Side-chain edits in a minibinder against the manganese transport regulator

The target was the manganese transport regulator from Bacillota.

Target sequence: MMEKDRFYTFYKYMGKEFNDLSASEEDYIEMIYRLGIENTDGARVNELARILHVKPPSVTKMIKRLADIELVKYRKYGAIILTDEGNIIGELLLKRHELIFIFLKLLIYCDGYEEDKILEETEKIEHTINKETLEGMGELMEFMQVNEDIMDRYIEFKNRCSKN

Starting binder sequence: ENFYFTEDMNPAQKEFVIMLYELSLKTKAMGNDELMEEVKEISDALQNGTASDLEIRRRILKLYMFVWFASR

The predicted pose of the binder on its target:
């Protein structure tokens, strides 16, 4: 029951109804969170600009907005890190992104499909998906995860669509 | 560690490398030796070309889904 309550809370808060952040704000928080997993020193303005394909002044302006609402803060030598609240939101945003990404990879499971197009579709969907849809995705994926024989049959069925 | 691109890799295989690296970090944080070993086995199969892209993708998706639900 308590484990199901955590999944229920995730879906409730990661749907459109939870998040007052803009799509751009979500992208920044998620990216800063991702970079923090691999680099404990935090993110740099130029690094974020490069990865998010925006100009450094735009990054600086956004970081100021996120700092004003207490989701990010500056560290020594100009590094950017998430606050405690920012880390909670960043983790949830990354989990939402991963769920949608994996779901689409299962759905479009054919040889020759470009993986970067699945990522692009994920990023277009993730900021607008509603709670019920996200929950349905998660439930179907959990069903497939615990029923590997059914998942294998589905993958095999999809592979018949490929002509090489 | 052993998560690198080669010149022979197609775009799908490069995405597999990225996902396997993320999985290695997650499984290490979980302290799960069996999952860490599976990540290594998939990575070796990818790097050595001993499994098809379809089989590599299947294993990565199954492992990613398992880890995702375990981490909730």
């Amino acid at each position: 029951m308590m484990e199901k309550d955590r999944f229920y809370t995730f879906y409730k808060y990661m749907g459109k109804e939870f998040n007052d952040l803009s799509a751009s704000e979500e992208d920044y928080i998620e990216m800063i969170y991702r970079l923090g997993i691999e680099n404990t020193d935090g993110a740099r303005v130029n690094e974020l600009a490069r990865i998010l394909h925006v100009k450094p002044p735009s990054v600086t302006k956004m970081i100021k907005r996120l700092a004003d609402i207490e989701l990010v803060k500056y560290r020594k030598y100009g590094a950017i890190i998430l606050t405690d609240e920012g880390n909670i939101i960043g983790e949830l945003l990354l989990k939402r992104h991963e769920l949608i990404f994996i779901f689409l990879k299962l759905l479009i499971y054919c040889d020759g499909y470009e993986e970067d197009k699945i990522l692009e579709e994920t990023e277009k969907i993730e900021h607008t998906i509603n709670k019920e849809t996200l929950e349905g995705m998660g439930e179907l994926m959990e069903f497939m995860q615990v029923n590997e024989d059914i998942m294998d049959r589905y993958i095999e069925f999809k592979n018949r669509c490929s002509k090489n | 560690e052993n998560f690198y691109f080669t010149e022979d890799m197609n775009p799908a295989q490069k995405e597999f490398v990225i996902m396997l690296y993320e999985l290695s970090l997650k499984t290490k944080a979980m302290g799960n030796d069996e999952l860490m070993e599976e990540v290594k086995e998939i990575s070796d199969a990818l790097q050595n070309g001993t499994a098809s892209d379809l089989e590599i993708r299947r294993r990565i998706l199954k492992l990613y889904m398992f880890v995702w639900f375990a981490s909730r």

All structures and binding effects were computed rather than measured, and could be mistaken.

When Arg72Leu was applied to the binder, predicted binding stayed flat. The terminal arginine had rested against target Glu3 and Phe7, near the like charge of Arg6. Leucine removed that repulsion but found no steady partner, and the pose shifted. The start remained the working design.

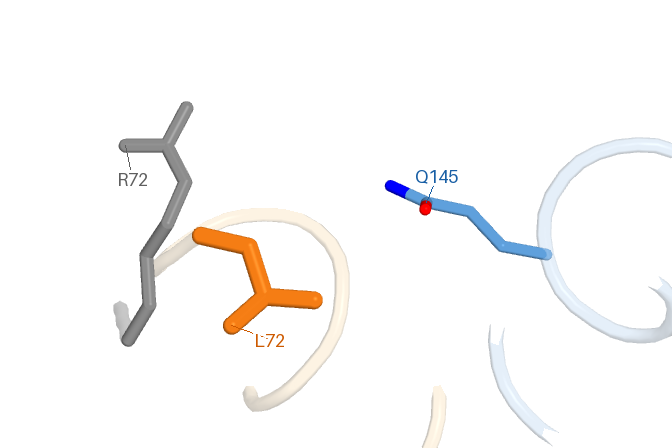
Arg72Leu near target Gln145, with the old binder laid onto the new pose, the old side chain gray, the new one orange and target residues blue. Throughout, dashed lines are the polar contacts of just the one model drawn; the discussion ignores those that don't recur across predictions.

The design with Leu25Thr, Arg57Trp, Leu61Phe and Phe69Pro was modelled as a severely compromised binder and was dropped. It could not be placed reliably on the target. Proline may have disrupted binder helix 3, and Arg57's salt bridge to target Glu115 was forfeited, but no single cause was isolated.

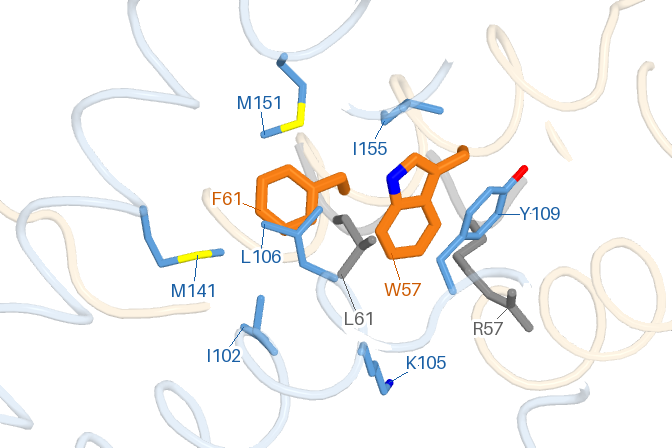
Arg57Trp and Leu61Phe with target Ile102, Lys105, Tyr109 and Met151.

For Leu54Ser, the prediction was essentially unchanged affinity, and the edit was set aside. Leucine's packing and backbone hydrogen bond with target Tyr109 gave way to a hydrogen bond with target Asn159, apparently an even trade.

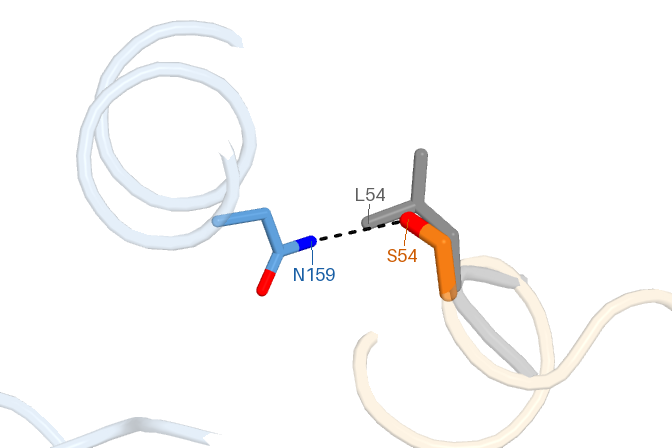
Leu54Ser with target Asn159, the old binder laid onto the new pose.

With Trp68Tyr, computed binding stayed level, so tryptophan remained. The smaller ring in helix 3 lost target Phe7 and Phe10 but still lay against Lys95, Glu98 and Leu99 and hydrogen-bonded to the Lys95 backbone, which seemed sufficient.

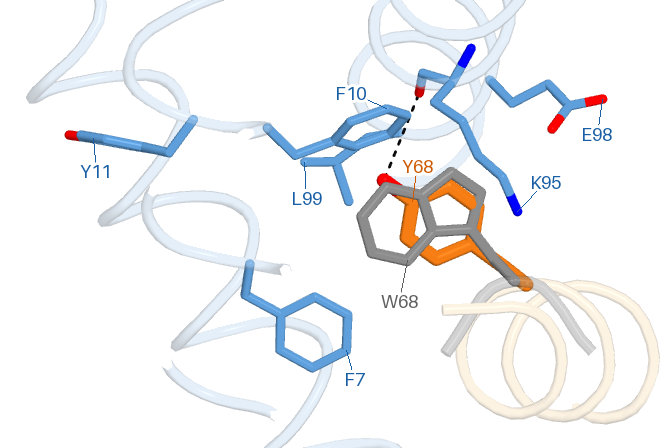
Trp68Tyr among target Phe7, Phe10, Lys95, Glu98 and Leu99.

The design combining Leu54Ile, Lys62Val, Trp68Val and Phe69Ser was a far weaker predicted binder and was discarded. No dependable pose emerged. It lacked both rings that had met target Phe7, as well as the lysine that had paired with target Asp152, and these losses plausibly added up.

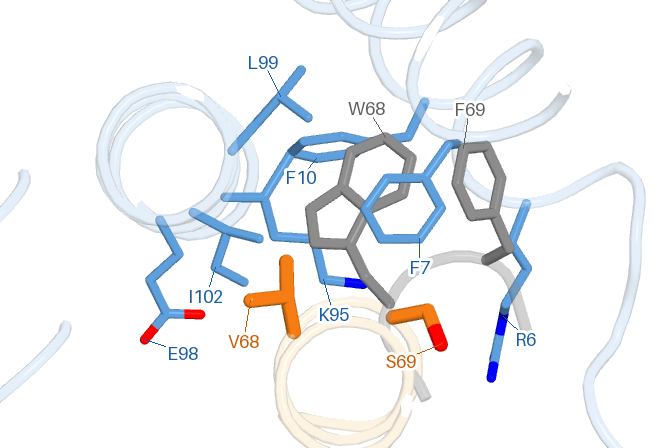
Trp68Val and Phe69Ser with target Phe7, Phe10 and Leu99.

For Asp8Asn, Tyr21Asp, Trp68Tyr and Phe69Tyr together, the predicted outcome was a large loss of affinity, and none was kept. The binder's placement was uncertain. Trp68Tyr had been tolerated alone, so possible causes included an aspartate near target Glu38 and a hydroxyl on the ring facing target Phe7 and Met141.

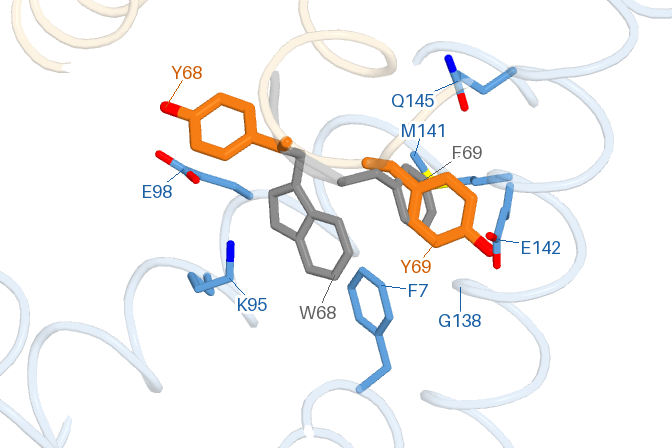
Phe69Tyr and Trp68Tyr with target Phe7, Lys95 and Met141, the variant laid onto the earlier design's pose.

When Tyr64Glu was applied, predicted binding went up. In helix 3, tyrosine had hydrogen-bonded to target Glu98 and leaned on Ile102. Glutamate kept the Ile102 contact and formed a salt bridge with target Lys105, a charge pairing that probably explained the gain. This became the working design.

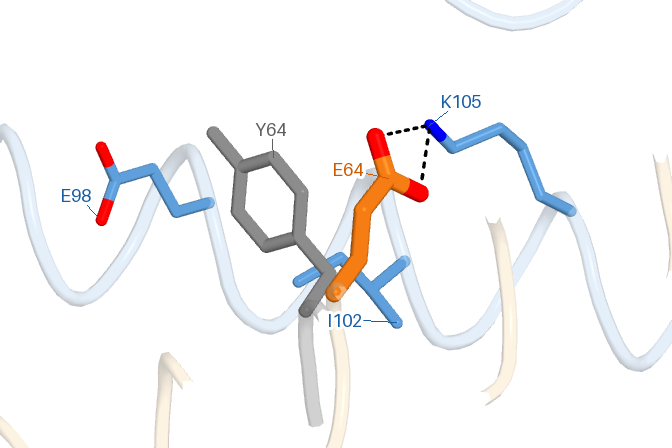
Tyr64Glu with target Glu98, Ile102 and Lys105.

On this background, Arg72Leu gave an improved binder in the model and was carried forward. Here arginine had touched target Phe7 and formed salt bridges with Glu3 and Glu142. Leucine instead nestled among target Arg6, Phe7, Phe10 and Lys95, whose rings and long carbon chains suit a nonpolar partner. The same edit had earlier made no lasting contact, so its value apparently depended on how the binder sat.

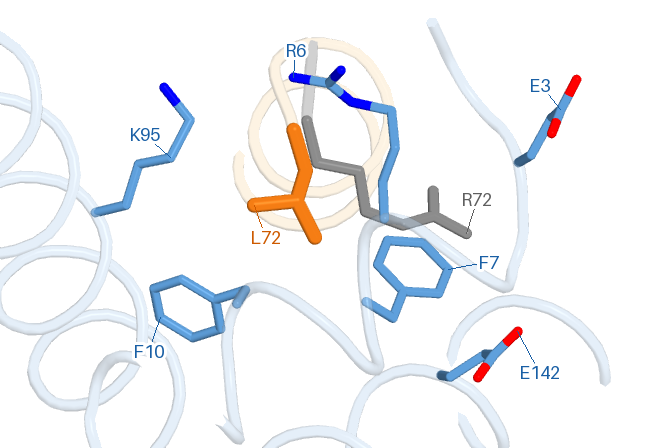
Arg72Leu with target Glu3, Arg6, Phe7, Phe10, Lys95 and Glu142.

For Glu15Arg, Phe69Trp, Ser71Arg and Leu72Glu, the prediction was a steep loss of affinity, and the working design stood. The new arginines paired with target Asp116 and Glu98, but Glu72 gave up leucine's packing and Trp69 lost target Met141. Added salt bridges seemingly could not replace those nonpolar contacts.

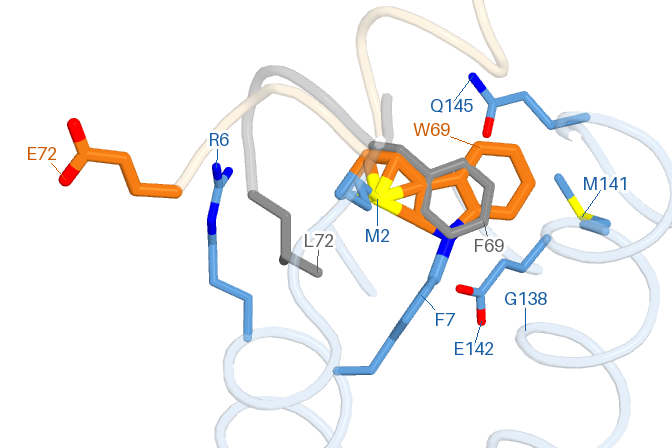
Phe69Trp and Leu72Glu with target Arg6, Phe7, Met141 and Glu142.

When Leu54Ser and Phe66Lys were applied together, computed binding rose, and both joined the working design. Ser54 again left target Tyr109 and hydrogen-bonded to Asn159, while Lys66 only grazed target Gln145, where phenylalanine had packed. Polar residues may suit these peripheral sites, but Leu54Ser had been neutral on the starting binder, and the contacts did not clearly explain the gain.

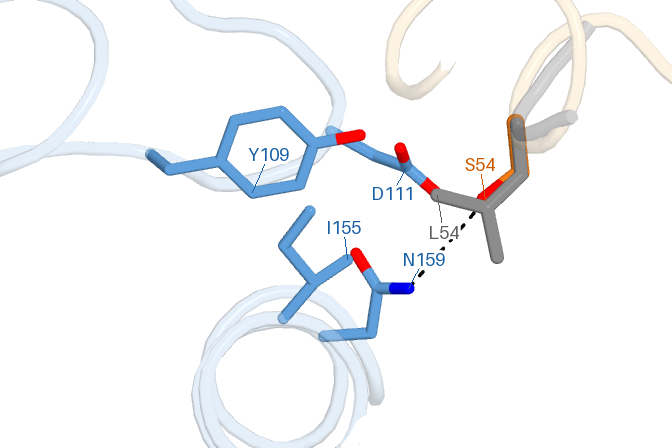
Leu54Ser with target Tyr109, Asp111, Ile155 and Asn159.

The design with Arg57Asp, Leu61Glu, Glu64Leu and Leu72Arg was modelled as a much poorer binder and was not kept. Asp57 and Glu61 both paired with target Lys105, replacing the bridge from Glu64. However, Glu61 put a charge against nonpolar target Leu106 and Met151, and Arg72 lost the packing on target Phe7 and Phe10. Either could have been costly.

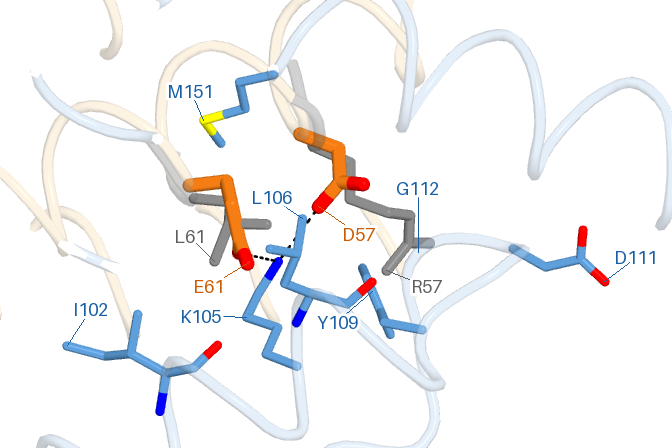
Leu61Glu and Arg57Asp with target Lys105, Leu106, Tyr109 and Met151.

For Phe69Gln, the predicted outcome was a loss of affinity, so phenylalanine stayed. Its ring, near the end of helix 3, had pressed against target Met2, Phe7, Met141 and Glu142, whereas glutamine made only glancing contacts. This single edit suggested that the patch needed a broad nonpolar face.

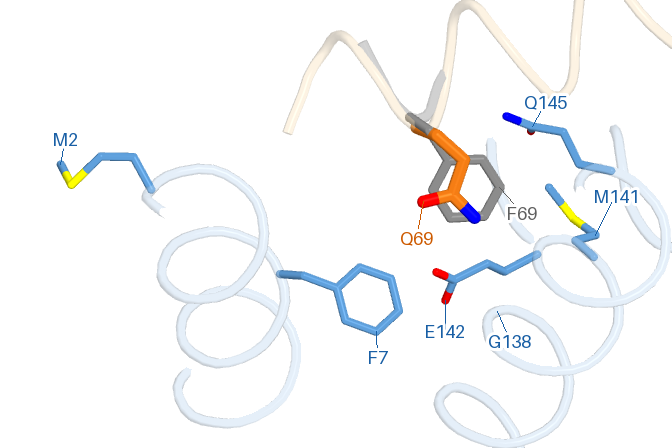
Phe69Gln with target Met2, Phe7, Met141 and Glu142.

With Leu61Tyr, Lys62Val, Trp68Tyr and Leu72Trp, expected binding fell sharply, and the design was discarded. The new rings all packed against the target, but Val62 lost the salt bridge to target Asp152 and most contact with Met151, and binder Glu64 left target Ile102. These losses, or the added bulk at binder positions 61 and 72, may have been responsible.

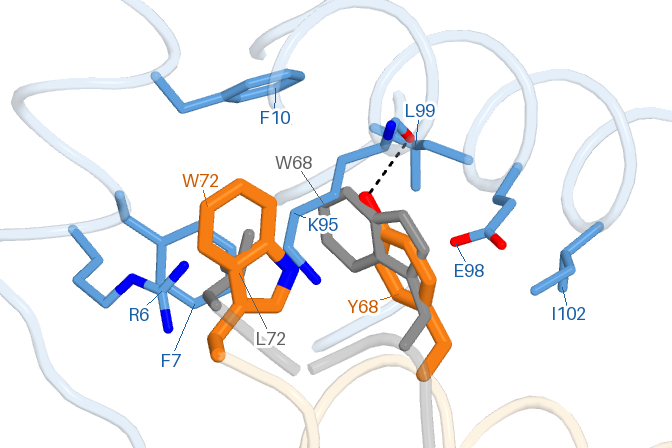
Trp68Tyr and Leu72Trp with target Arg6, Phe7, Phe10 and Lys95.

The design with Glu15Ser, Met19Gln, Ala29Arg and Arg58Lys was an improved binder by prediction and became the working design. In helix 1, Glu15 had sat near the like charges of target Glu115 and Asp116, whereas serine hydrogen-bonded to Glu115. Gln19 kept methionine's packing on target Glu115 and added hydrogen bonds to it and to Lys105. Arg29 reached target Ile37, where alanine had made no steady contact. In helix 3, Lys58 stayed against target Ile155 and exchanged a salt bridge with Asp152 for a backbone hydrogen bond to Tyr109. Better polar matching plausibly helped, although no edit could be credited alone.

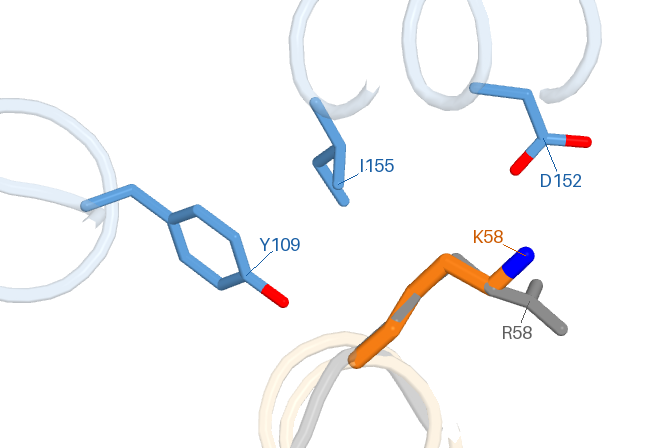
Arg58Lys with target Tyr109, Asp152 and Ile155.

For Trp68Phe, the prediction was little change in affinity, and tryptophan was retained. Phenylalanine lost target Phe7, Phe10 and the hydrogen bond to the Lys95 backbone, yet packed against Lys95, Glu98, Leu99 and Ile102. An aromatic ring therefore seemed to matter more than that bond.

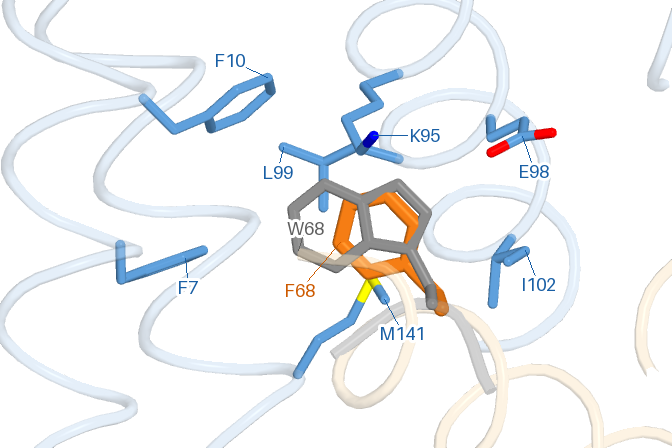
Trp68Phe among target Phe7, Phe10, Lys95, Leu99 and Ile102.

When Ser15Lys, Glu64Tyr, Ser71Tyr and Leu72Phe were applied, predicted binding went down, and the edits were dropped. Phe72 preserved leucine's contacts, and Tyr71 hydrogen-bonded to target Glu91. However, Lys15 lost the bond to target Glu115, Tyr64 offered target Lys105 a hydrogen bond in place of a salt bridge, and binder Gln19 let go of that lysine. The weakened polar network probably outweighed the additions.

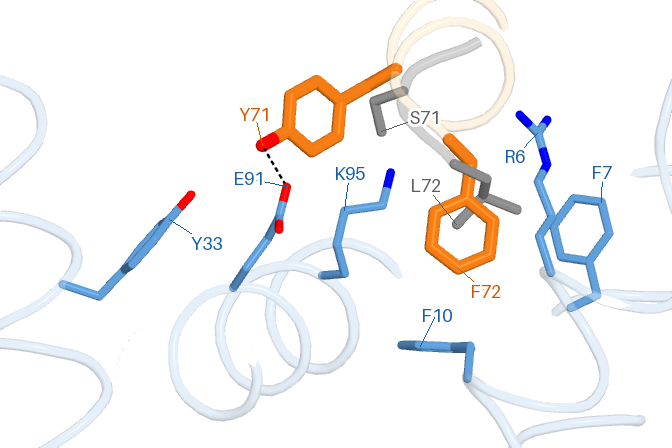
Leu72Phe and Ser71Tyr with target Arg6, Phe7, Phe10, Glu91 and Lys95.

Trp68Tyr, tried on this newer background, was modelled as about equivalent to the working design and was not adopted. Tyrosine again lost target Phe7 and Phe10, but held the bond to the Lys95 backbone and touched Lys95, Glu98, Leu99, Ile102 and Met141, consistent with a site that accepted several aromatic shapes.

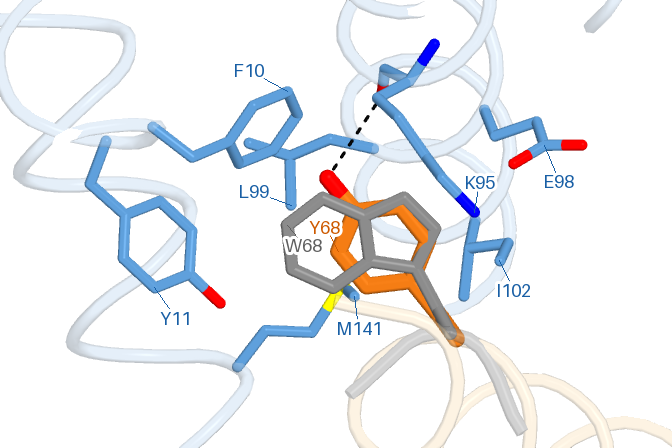
Trp68Tyr with target Lys95, Glu98, Leu99, Ile102 and Met141.

The best design overall carried Glu15Ser, Met19Gln, Ala29Arg, Leu54Ser, Arg58Lys, Tyr64Glu, Phe66Lys and Arg72Leu. It was predicted to bind far better than the start, with a confidently modelled interface.

Final binder sequence: ENFYFTEDMNPAQKSFVIQLYELSLKTKRMGNDELMEEVKEISDALQNGTASDSEIRKRILKLEMKVWFASL

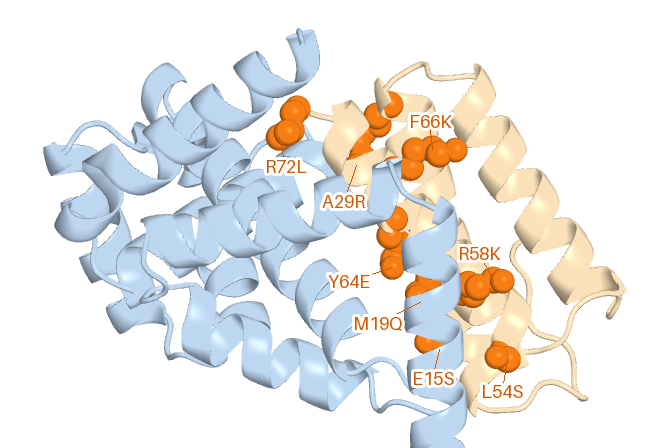
The whole final complex, with the target pale blue, the binder pale orange and side chains that differ from the start as orange spheres.

The predictions favored a binder whose helix 3 and terminus presented a nonpolar face. Binder Leu61 and Met65 covered target Leu106, Tyr109, Met141, Met144 and Met151. Binder position 68 accepted tryptophan, tyrosine or phenylalanine against target Leu99, while Phe69 and Leu72 fared best beside target Phe7. Around this core, the predictions favored matched polar groups: binder Glu64 with target Lys105, binder Lys62 with target Asp152, binder Arg57 and Ser54 with target Asp111, and binder Lys26 with target Glu98. Neutral hydrogen-bonding residues at binder positions 15 and 19 appeared to suit target Glu115.

The clearest change to avoid was a polar replacement for binder Phe69. Evidence from combined edits also argued against proline in helix 3, a small residue at 68, charges at 61 or 72, and giving up the salt bridge at 62.